# Shaping a minibinder against an actinomycete protein

A histidine, the only one in the binding site, lay in a loop just beyond a strand of the target, an unannotated protein from Actinomycetes. The starting binder was 64 residues long.

Target sequence: MVFQQFNLFPHLSAIDNIALAVHSVTGKSKEEARERAALELKKVGLIKWAMNHPAQLSGGQQQRVAIARALSLDPKLMLFDEPTSALDPELVGEVLAVMRQLAETGMTMVVVTHEMGFAKEVGDQCIFMEDGYTVASGGADFFDTCTNERARQFIGSVL

Starting binder: MEDLVETLRKYLDELMKNKTVFIIFPDDSKRVREVIIDIAKERGVTVVVISSSDDGEYVYLIRL

Structure prediction before any mutation:
């Protein structure tokens, strides 16, 4: 089953954005979906904002609600595709903190990012791509052991 | 130098077994996303996508 979700629905609260996804995808009752949504909001630190609408949330809070909505569907794999690139710099840290917590609980994650510090902290495997090819790869020691000239240049420009 | 598709097929099979964090520093994040989703569909793997792009989030639930 493939389910496509867009940005948060502006007319729904944070909890109801998540509950709608649970109800629609899993078929749980609206009451059960709301209970699940509350649990997922708690995991991302937003239970106190459950009744707030997206316009009342920062971009970082909206992204954490989106992560909670994704978690409520019990995914086998989470793909983070540049999850912080559109956020103001002051809000990036709170989204990365949630992602670190997910990594610590053993969630299988693929993170497409330019956030070098995050990658160094949590990455078990790293690849650097150029022109549609993998030009460098490594494990957790990638930043220390990489000898590829283009990857080293990239690492040097942001560290 | 390996093709993106060959690399991702190899690592996704291993990642699903080991519950690890795989970091990709992309040249084209949209292409990377599309390839990962296609491989997950082939494997019958539920994938949830979190993105900050105008395309929003994509949730792919693929029954095993």
């Amino acid at each position: 089953m493939v389910f496509q979700q867009f940005n948060l629905f502006p007319h729904l609260s944070a909890i109801d954005n998540i509950a709608l996804a649970v109800h629609s995808v899993t078929g749980k009752s609206k009451e059960e979906a709301r209970e699940r949504a509350a649990l997922e909001l708690k995991k991302v630190g937003l239970i106190k904002w459950a009744m707030n609408h997206p316009a009342q949330l920062s971009g970082g809070q909206q992204q954490r609600v989106a992560i909670a909505r994704a978690l409520s569907l019990d995914p086998k794999l989470m793909l983070f595709d540049e999850p912080t690139s559109a956020l103001d710099p002051e809000l990036v840290g709170e989204v990365l903190a949630v992602m670190r917590q997910l990594a610590e609980t053993g969630m299988t994650m693929v993170v497409v990012t330019h956030e070098m510090g995050f990658a160094k902290e949590v990455g078990d495997q790293c690849i650097f791509m150029e022109d549609g090819y993998t030009v460098a790869s490594g494990g957790a020691d990638f930043f220390d052991t990489c000898t590829n000239e283009r990857a080293r240049q990239f690492i040097g420009s942001v560290l | 130098m390996e093709d993106l598709v060959e690399t991702l097929r190899k690592y996704l099979d291993e990642l699903m077994k080991n519950k690890t964090v795989f970091i990709i520093f992309p040249d084209d994040s949209k292409r990377v996303r599309e390839v990962i989703i296609d491989i997950a569909k082939e494997r019958g793997v539920t994938v949830v996508v979190i993105s900050s792009s105008d395309d929003g989030e994509y949730v792919y639930l693929i029954r095993l």

All structures and binding outcomes here were computed, and none was measured in the laboratory.

The binder's first strand paired with target backbone along M109 to T113 and Q125 to M129, and its second paired along L77 to D81. Each round made replacements in the incumbent, the best design up to that point.

## Round 1

I23->V with R63->K had a neutral predicted effect. In the first strand, I23 had packed against target V111, A119, G123 and C126. The shorter valine reached only A119 but kept the backbone hydrogen bonds, which may have mattered more. Either basic residue at 63 merely grazed target M1.

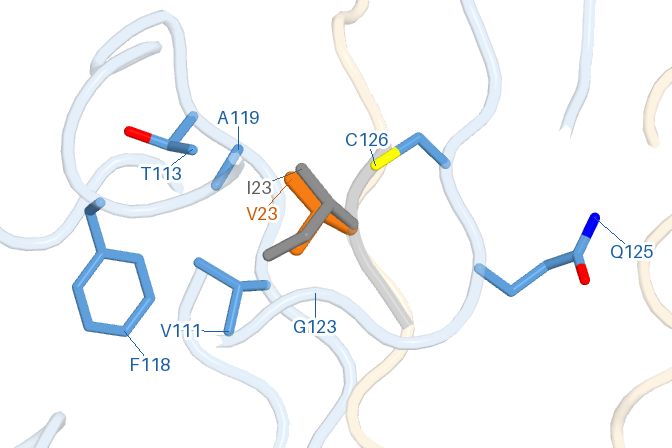
I23->V near target V111, A119 and C126, with the old side chain gray, the new one orange and the target blue. In every panel, a dashed line is a polar contact in that particular model; some don't hold up in repeat predictions, and the text doesn't count them.

## Round 2

With V48->T and Y58->F, the design ranked level with the incumbent. The polar threonine lost valine's packing on target A70 and P75 and its second-strand backbone pairing, while loop residue 58 lost a faint contact with target Q5. The contacts did not explain why these losses were tolerated.

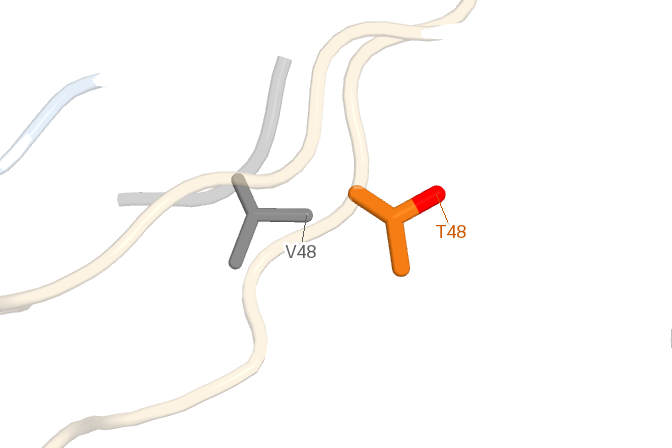
V48->T, with the old binder overlaid on the new pose and no target residue near enough to draw.

## Round 3

L15->V and F22->I left the ranking essentially unchanged. In the first helix, V15 settled against target T108, which leucine had only brushed. Strand residue I22 kept its backbone bonds and its contact with target I127, but lost the ring's packing on V110 and Q125.

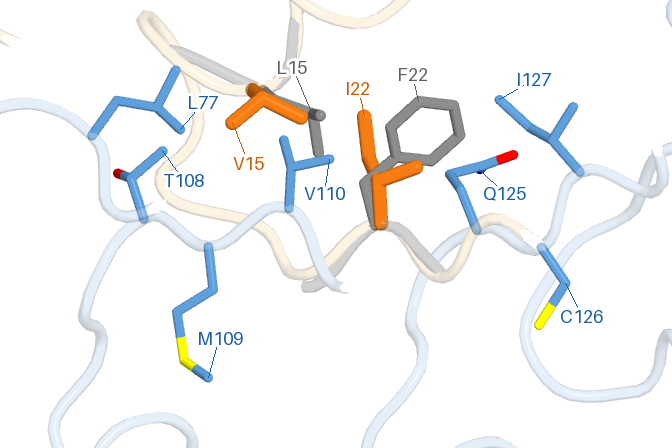
F22->I and L15->V beside target T108, V110, Q125 and I127.

## Round 4

The predicted effect of V48->T with Y58->D was neutral. This time threonine, similar in shape to valine, preserved the strand pairing and the contact with target A70, though not P75. D58 stayed loosely associated with target Q4 to F6.

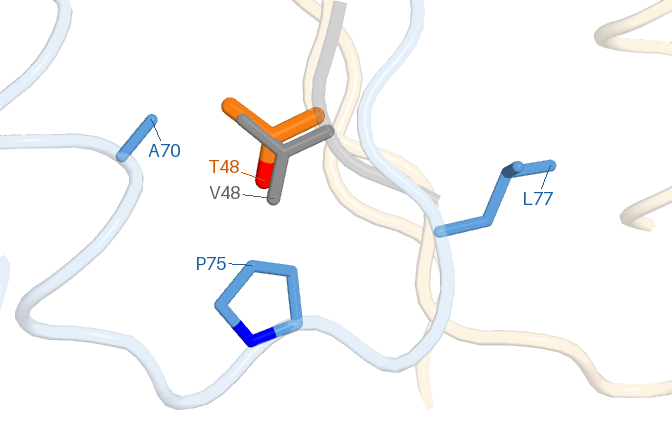
V48->T near target A70, P75 and L77.

## Round 5

D3->L and E57->T ranked alongside the incumbent. Leucine lay on target Y133, as aspartate had. Loop residue 57, previously marginal, now hydrogen-bonded to target N7 and Q63 and packed on A66, but lost contacts at binder V21, I24 and D27 may have offset this.

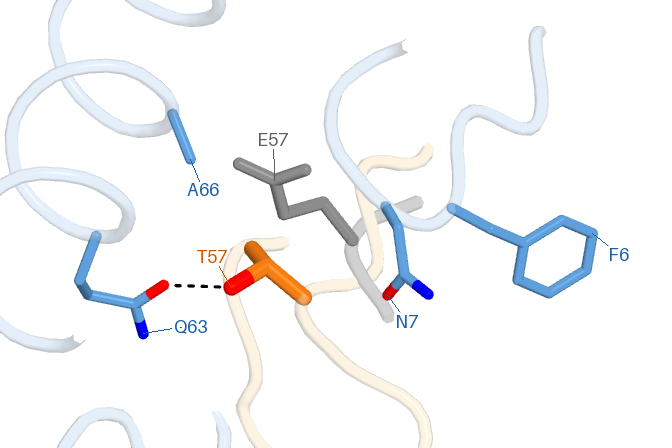
E57->T near target N7, Q63 and A66, with the old binder overlaid on the new pose.

## Round 6

Combining M16->V with E57->Q made no appreciable predicted difference. Helix residue 16 remained at the fringe, near target T108. Q57 gained a backbone bond to target F6, packing on A66 and a hydrogen bond to R69, so added loop contacts again brought no advance.

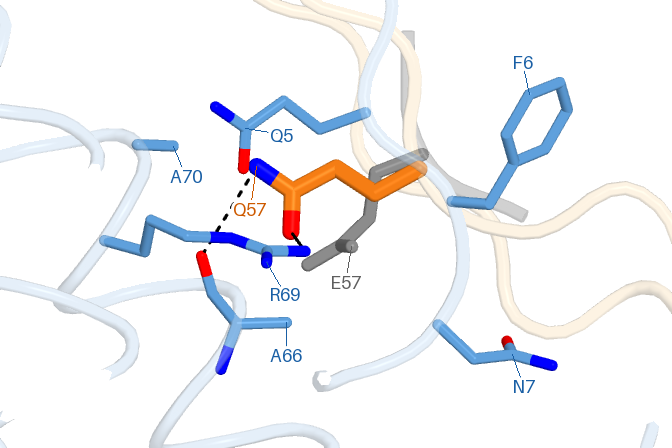
E57->Q beside target F6, A66 and R69.

## Round 7

L4->M with F22->L ranked higher and became the incumbent. At the start of the first helix, methionine retained leucine's contact with target M129 and added packing on G132. L22 covered target V110, Q125 and I127, as phenylalanine had, so a ring was evidently unnecessary. Binder L8 also reached target M129, and binder S29 hydrogen-bonded to target D81. Flexible aliphatic side chains may have seated the binder better, although neither replacement was tested alone.

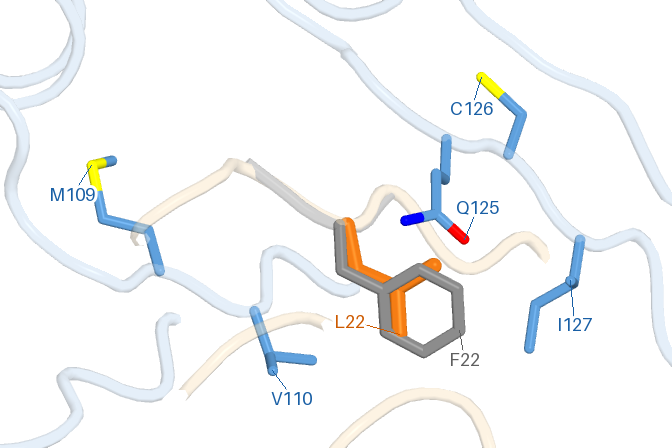
F22->L against target V110, Q125 and I127.

## Round 8

K19->N and Y58->K were neutral in predicted effect. In the loop before the first strand, asparagine hydrogen-bonded to target T108, which lysine had scarcely touched. Residue 58 exchanged packing on target F6 for Q5.

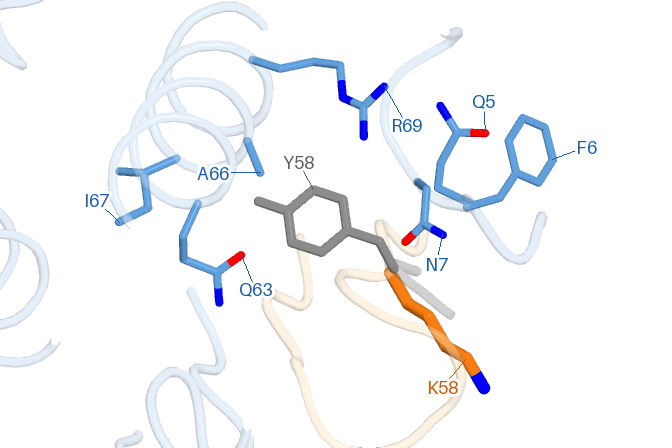
Y58->K near target Q5, F6 and N7.

## Round 9

The design carrying Y11->N and Y58->N ranked about the same as the incumbent. The smaller helix residue N11 kept target I127 but lost Q125. N58 traded ring packing on target F6 for a backbone bond to Q5, suggesting that neither tyrosine was essential.

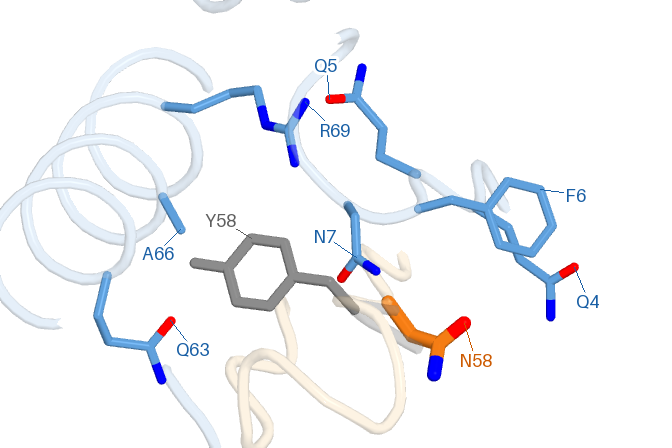
Y58->N beside target Q4, Q5 and F6.

## Round 10

V48->I with Y60->A did not shift the ranking appreciably. Isoleucine extended the hydrophobic contact with target A70 and P75 to L73. Loop residue 60 only skimmed target F3, with or without its ring.

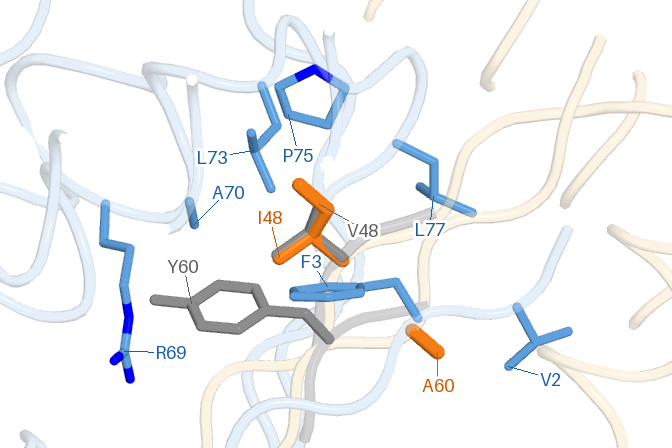
V48->I and Y60->A near target F3, A70, L73 and P75.

## Round 11

For S29->D and I62->K, the predicted effect was again neutral. In the second helix, aspartate lost serine's hydrogen bond to target D81, as might be expected between like charges. K62 formed a backbone bond to target V2, where isoleucine had only brushed M1.

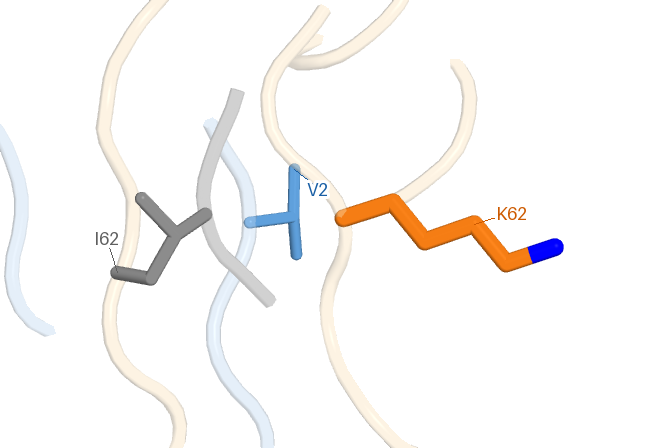
I62->K beside target V2, with the old binder overlaid on the new pose.

## Round 12

V32->I and V47->F ranked on a par with the incumbent. The longer helix residue I32 firmed up a faint contact with target M129. In the second strand, phenylalanine rested on target L77 just as valine had, its bulk finding no new partner.

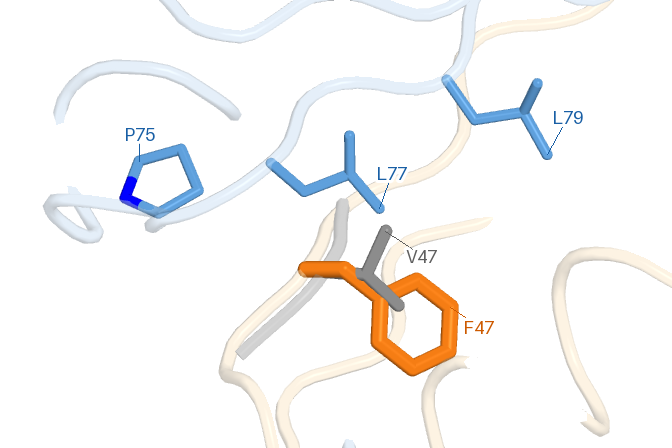
V47->F near target P75, L77 and L79.

## Round 13

I24->W with Y60->W ranked lower and was discarded. W24 kept the first strand's backbone bonds and contacts with target I127 and M129, exchanging V110 for V112. Binder M4 lost packing on target G132, and binder L8 lost target M129. The large indole may have crowded the neighboring helix; W60 remained peripheral, though its contribution could not be excluded.

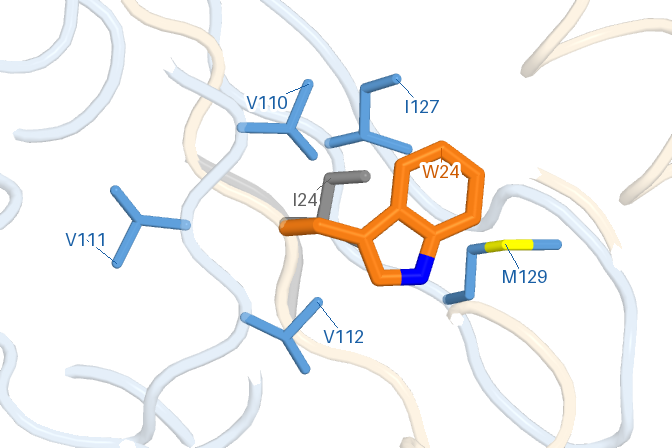
I24->W among target V110, V112, I127 and M129.

## Round 14

The predicted effect of I24->V with F25->M was positive, and both were carried forward. Valine gave up packing on target V110, I127 and M129. Methionine retained the hydrophobic pocket of target M116, F128, F142, F143 and F154, while losing T113 and A119. Both kept their backbone bonds, and binder P26 gained a backbone hydrogen bond to target H114. Slimmer side chains perhaps let this enclosed strand settle more comfortably, but the credit belonged to the pair.

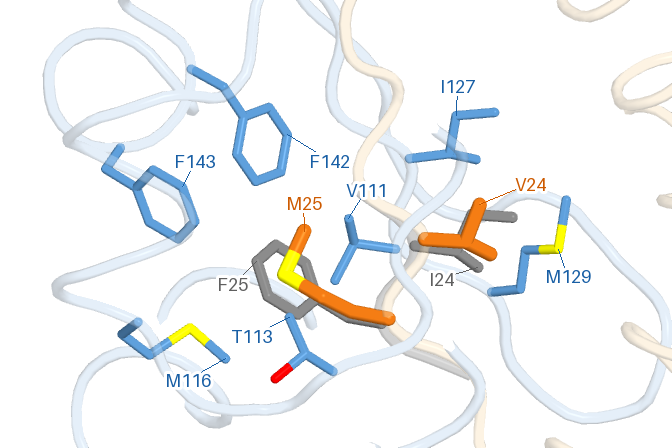
F25->M and I24->V near target V111, M116, F142 and F143.

## Round 15

L15->A and M16->L ranked higher, giving a new incumbent. Packing on target T108 passed from position 15 to the formerly marginal position 16, and binder L12 came to rest on target L77. Shifting bulk along the helix may have fitted its nonpolar face better to the target.

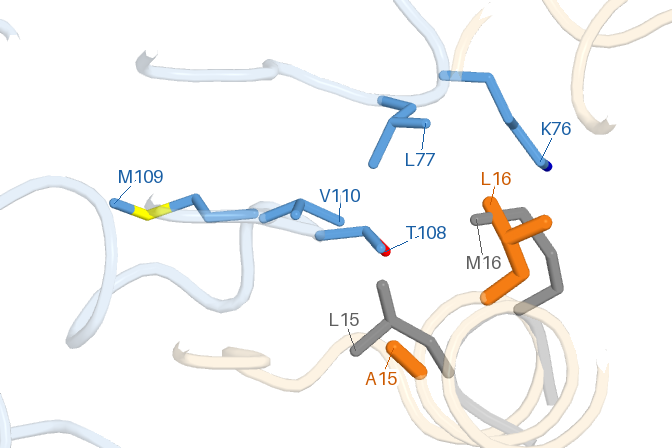
M16->L and L15->A near target L77, T108 and V110.

## Round 16

I50->M with E57->D had a negative predicted effect and was not kept. In the second strand, methionine retained target I67 and F80 but exchanged A70 for A66 and M78. The shorter aspartate packed on target F6, losing glutamate's backbone bond there and the salt bridge it made to R69 in the incumbent. Either change could have been responsible.

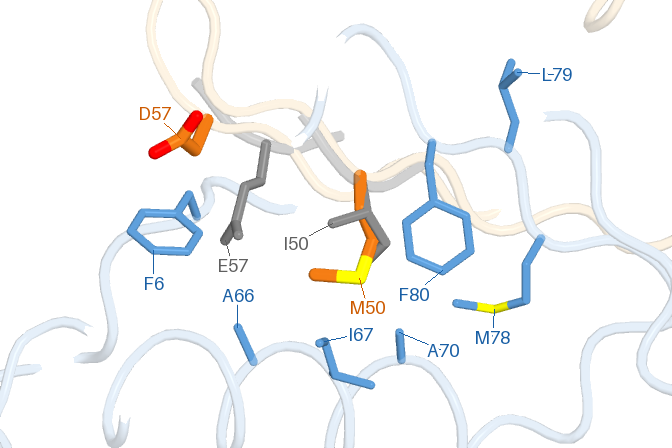
I50->M and E57->D near target F6, A66, I67, A70 and F80.

## Round 17

P26->I with E57->D ranked level with the incumbent. At the end of the first strand, isoleucine contacted target M129 in place of V112 and H114. D57 again lacked the salt bridge to target R69. This hinted that I50->M had caused the previous decline, unless I26 compensated here.

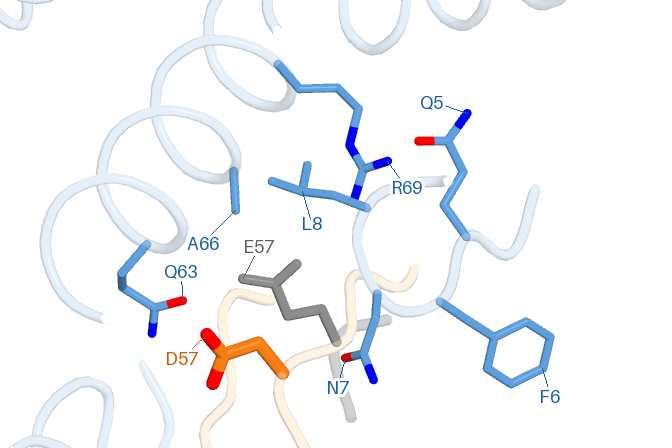
E57->D near target F6, N7 and R69.

## Round 18

Y11->F and E57->R produced no clear predicted change. Phenylalanine preserved packing on target Q125, I127 and S137 but lacked the hydroxyl that had bonded to S137. Arginine left the like-charged target R69 and hydrogen-bonded to Q63 and the N7 backbone, so even charge reversal was tolerated.

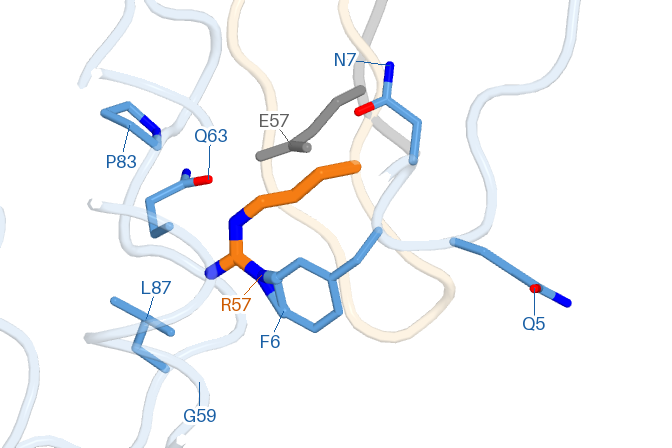
E57->R beside target N7 and Q63.

## Round 19

With L12->M and L16->G, the design ranked lower, and the incumbent stood. The leucines had packed on target L77 and T108, respectively, and both contacts became faint. Glycine removes a side chain and tends to destabilize helices, making it a plausible cause, though M12 may have contributed.

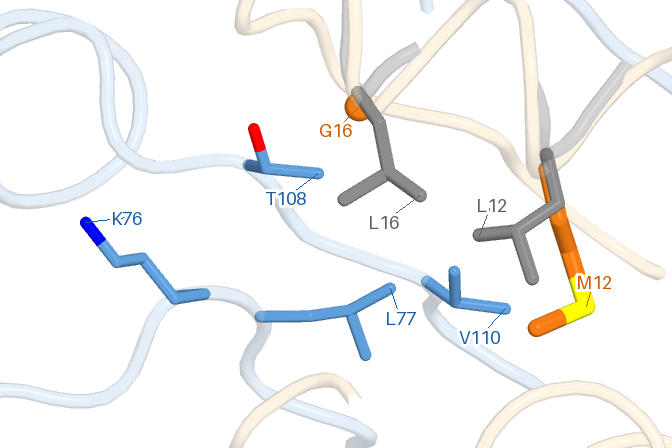
L12->M and L16->G near target L77, T108 and V110.

## The final design

The best design came from round 15 and carried L4->M, L15->A, M16->L, F22->L, I24->V and F25->M. It ranked far higher than the start, with a confidently predicted interface.

Final binder: MEDMVETLRKYLDEALKNKTVLIVMPDDSKRVREVIIDIAKERGVTVVVISSSDDGEYVYLIRL

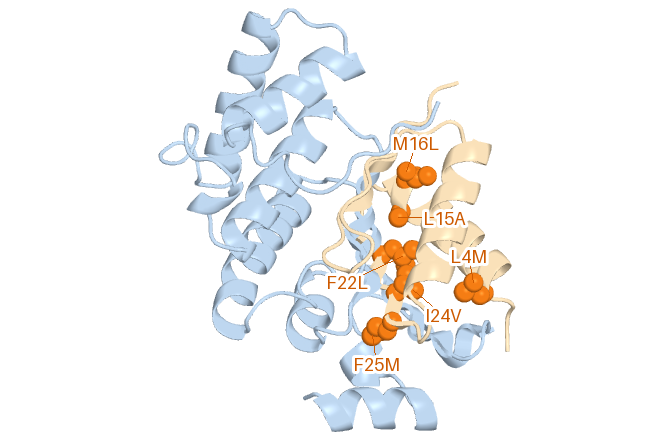
The final complex, with the target pale blue, the binder pale orange and side chains differing from the start as orange spheres.

## What the predictions favored

The modelled interface rested on backbone pairing by binder residues 20 to 25 and 46 to 50, supported by hydrophobic side chains. The predictions favored moderate aliphatic residues in the first strand: leucine at 22 against target V110 and I127, valine at 24, and methionine at 25 beside target M116, F128, F142 and F143. Isoleucine was retained at 50, against target I67, A70 and F80.

On the first helix, they favored methionine at 4 near target M129, alanine at 15, and leucines at 12 and 16 against target L77 and T108. Binder R33 formed a salt bridge with target D81 in the final design but was never varied. Loop positions 57 and 58 tolerated diverse chemistry without predicted gain.

The combinations to avoid were tryptophans at 24 and 60, methionine at 50 with aspartate at 57, and methionine at 12 with glycine at 16. Because replacements came in pairs, each preference for a single residue remained an inference.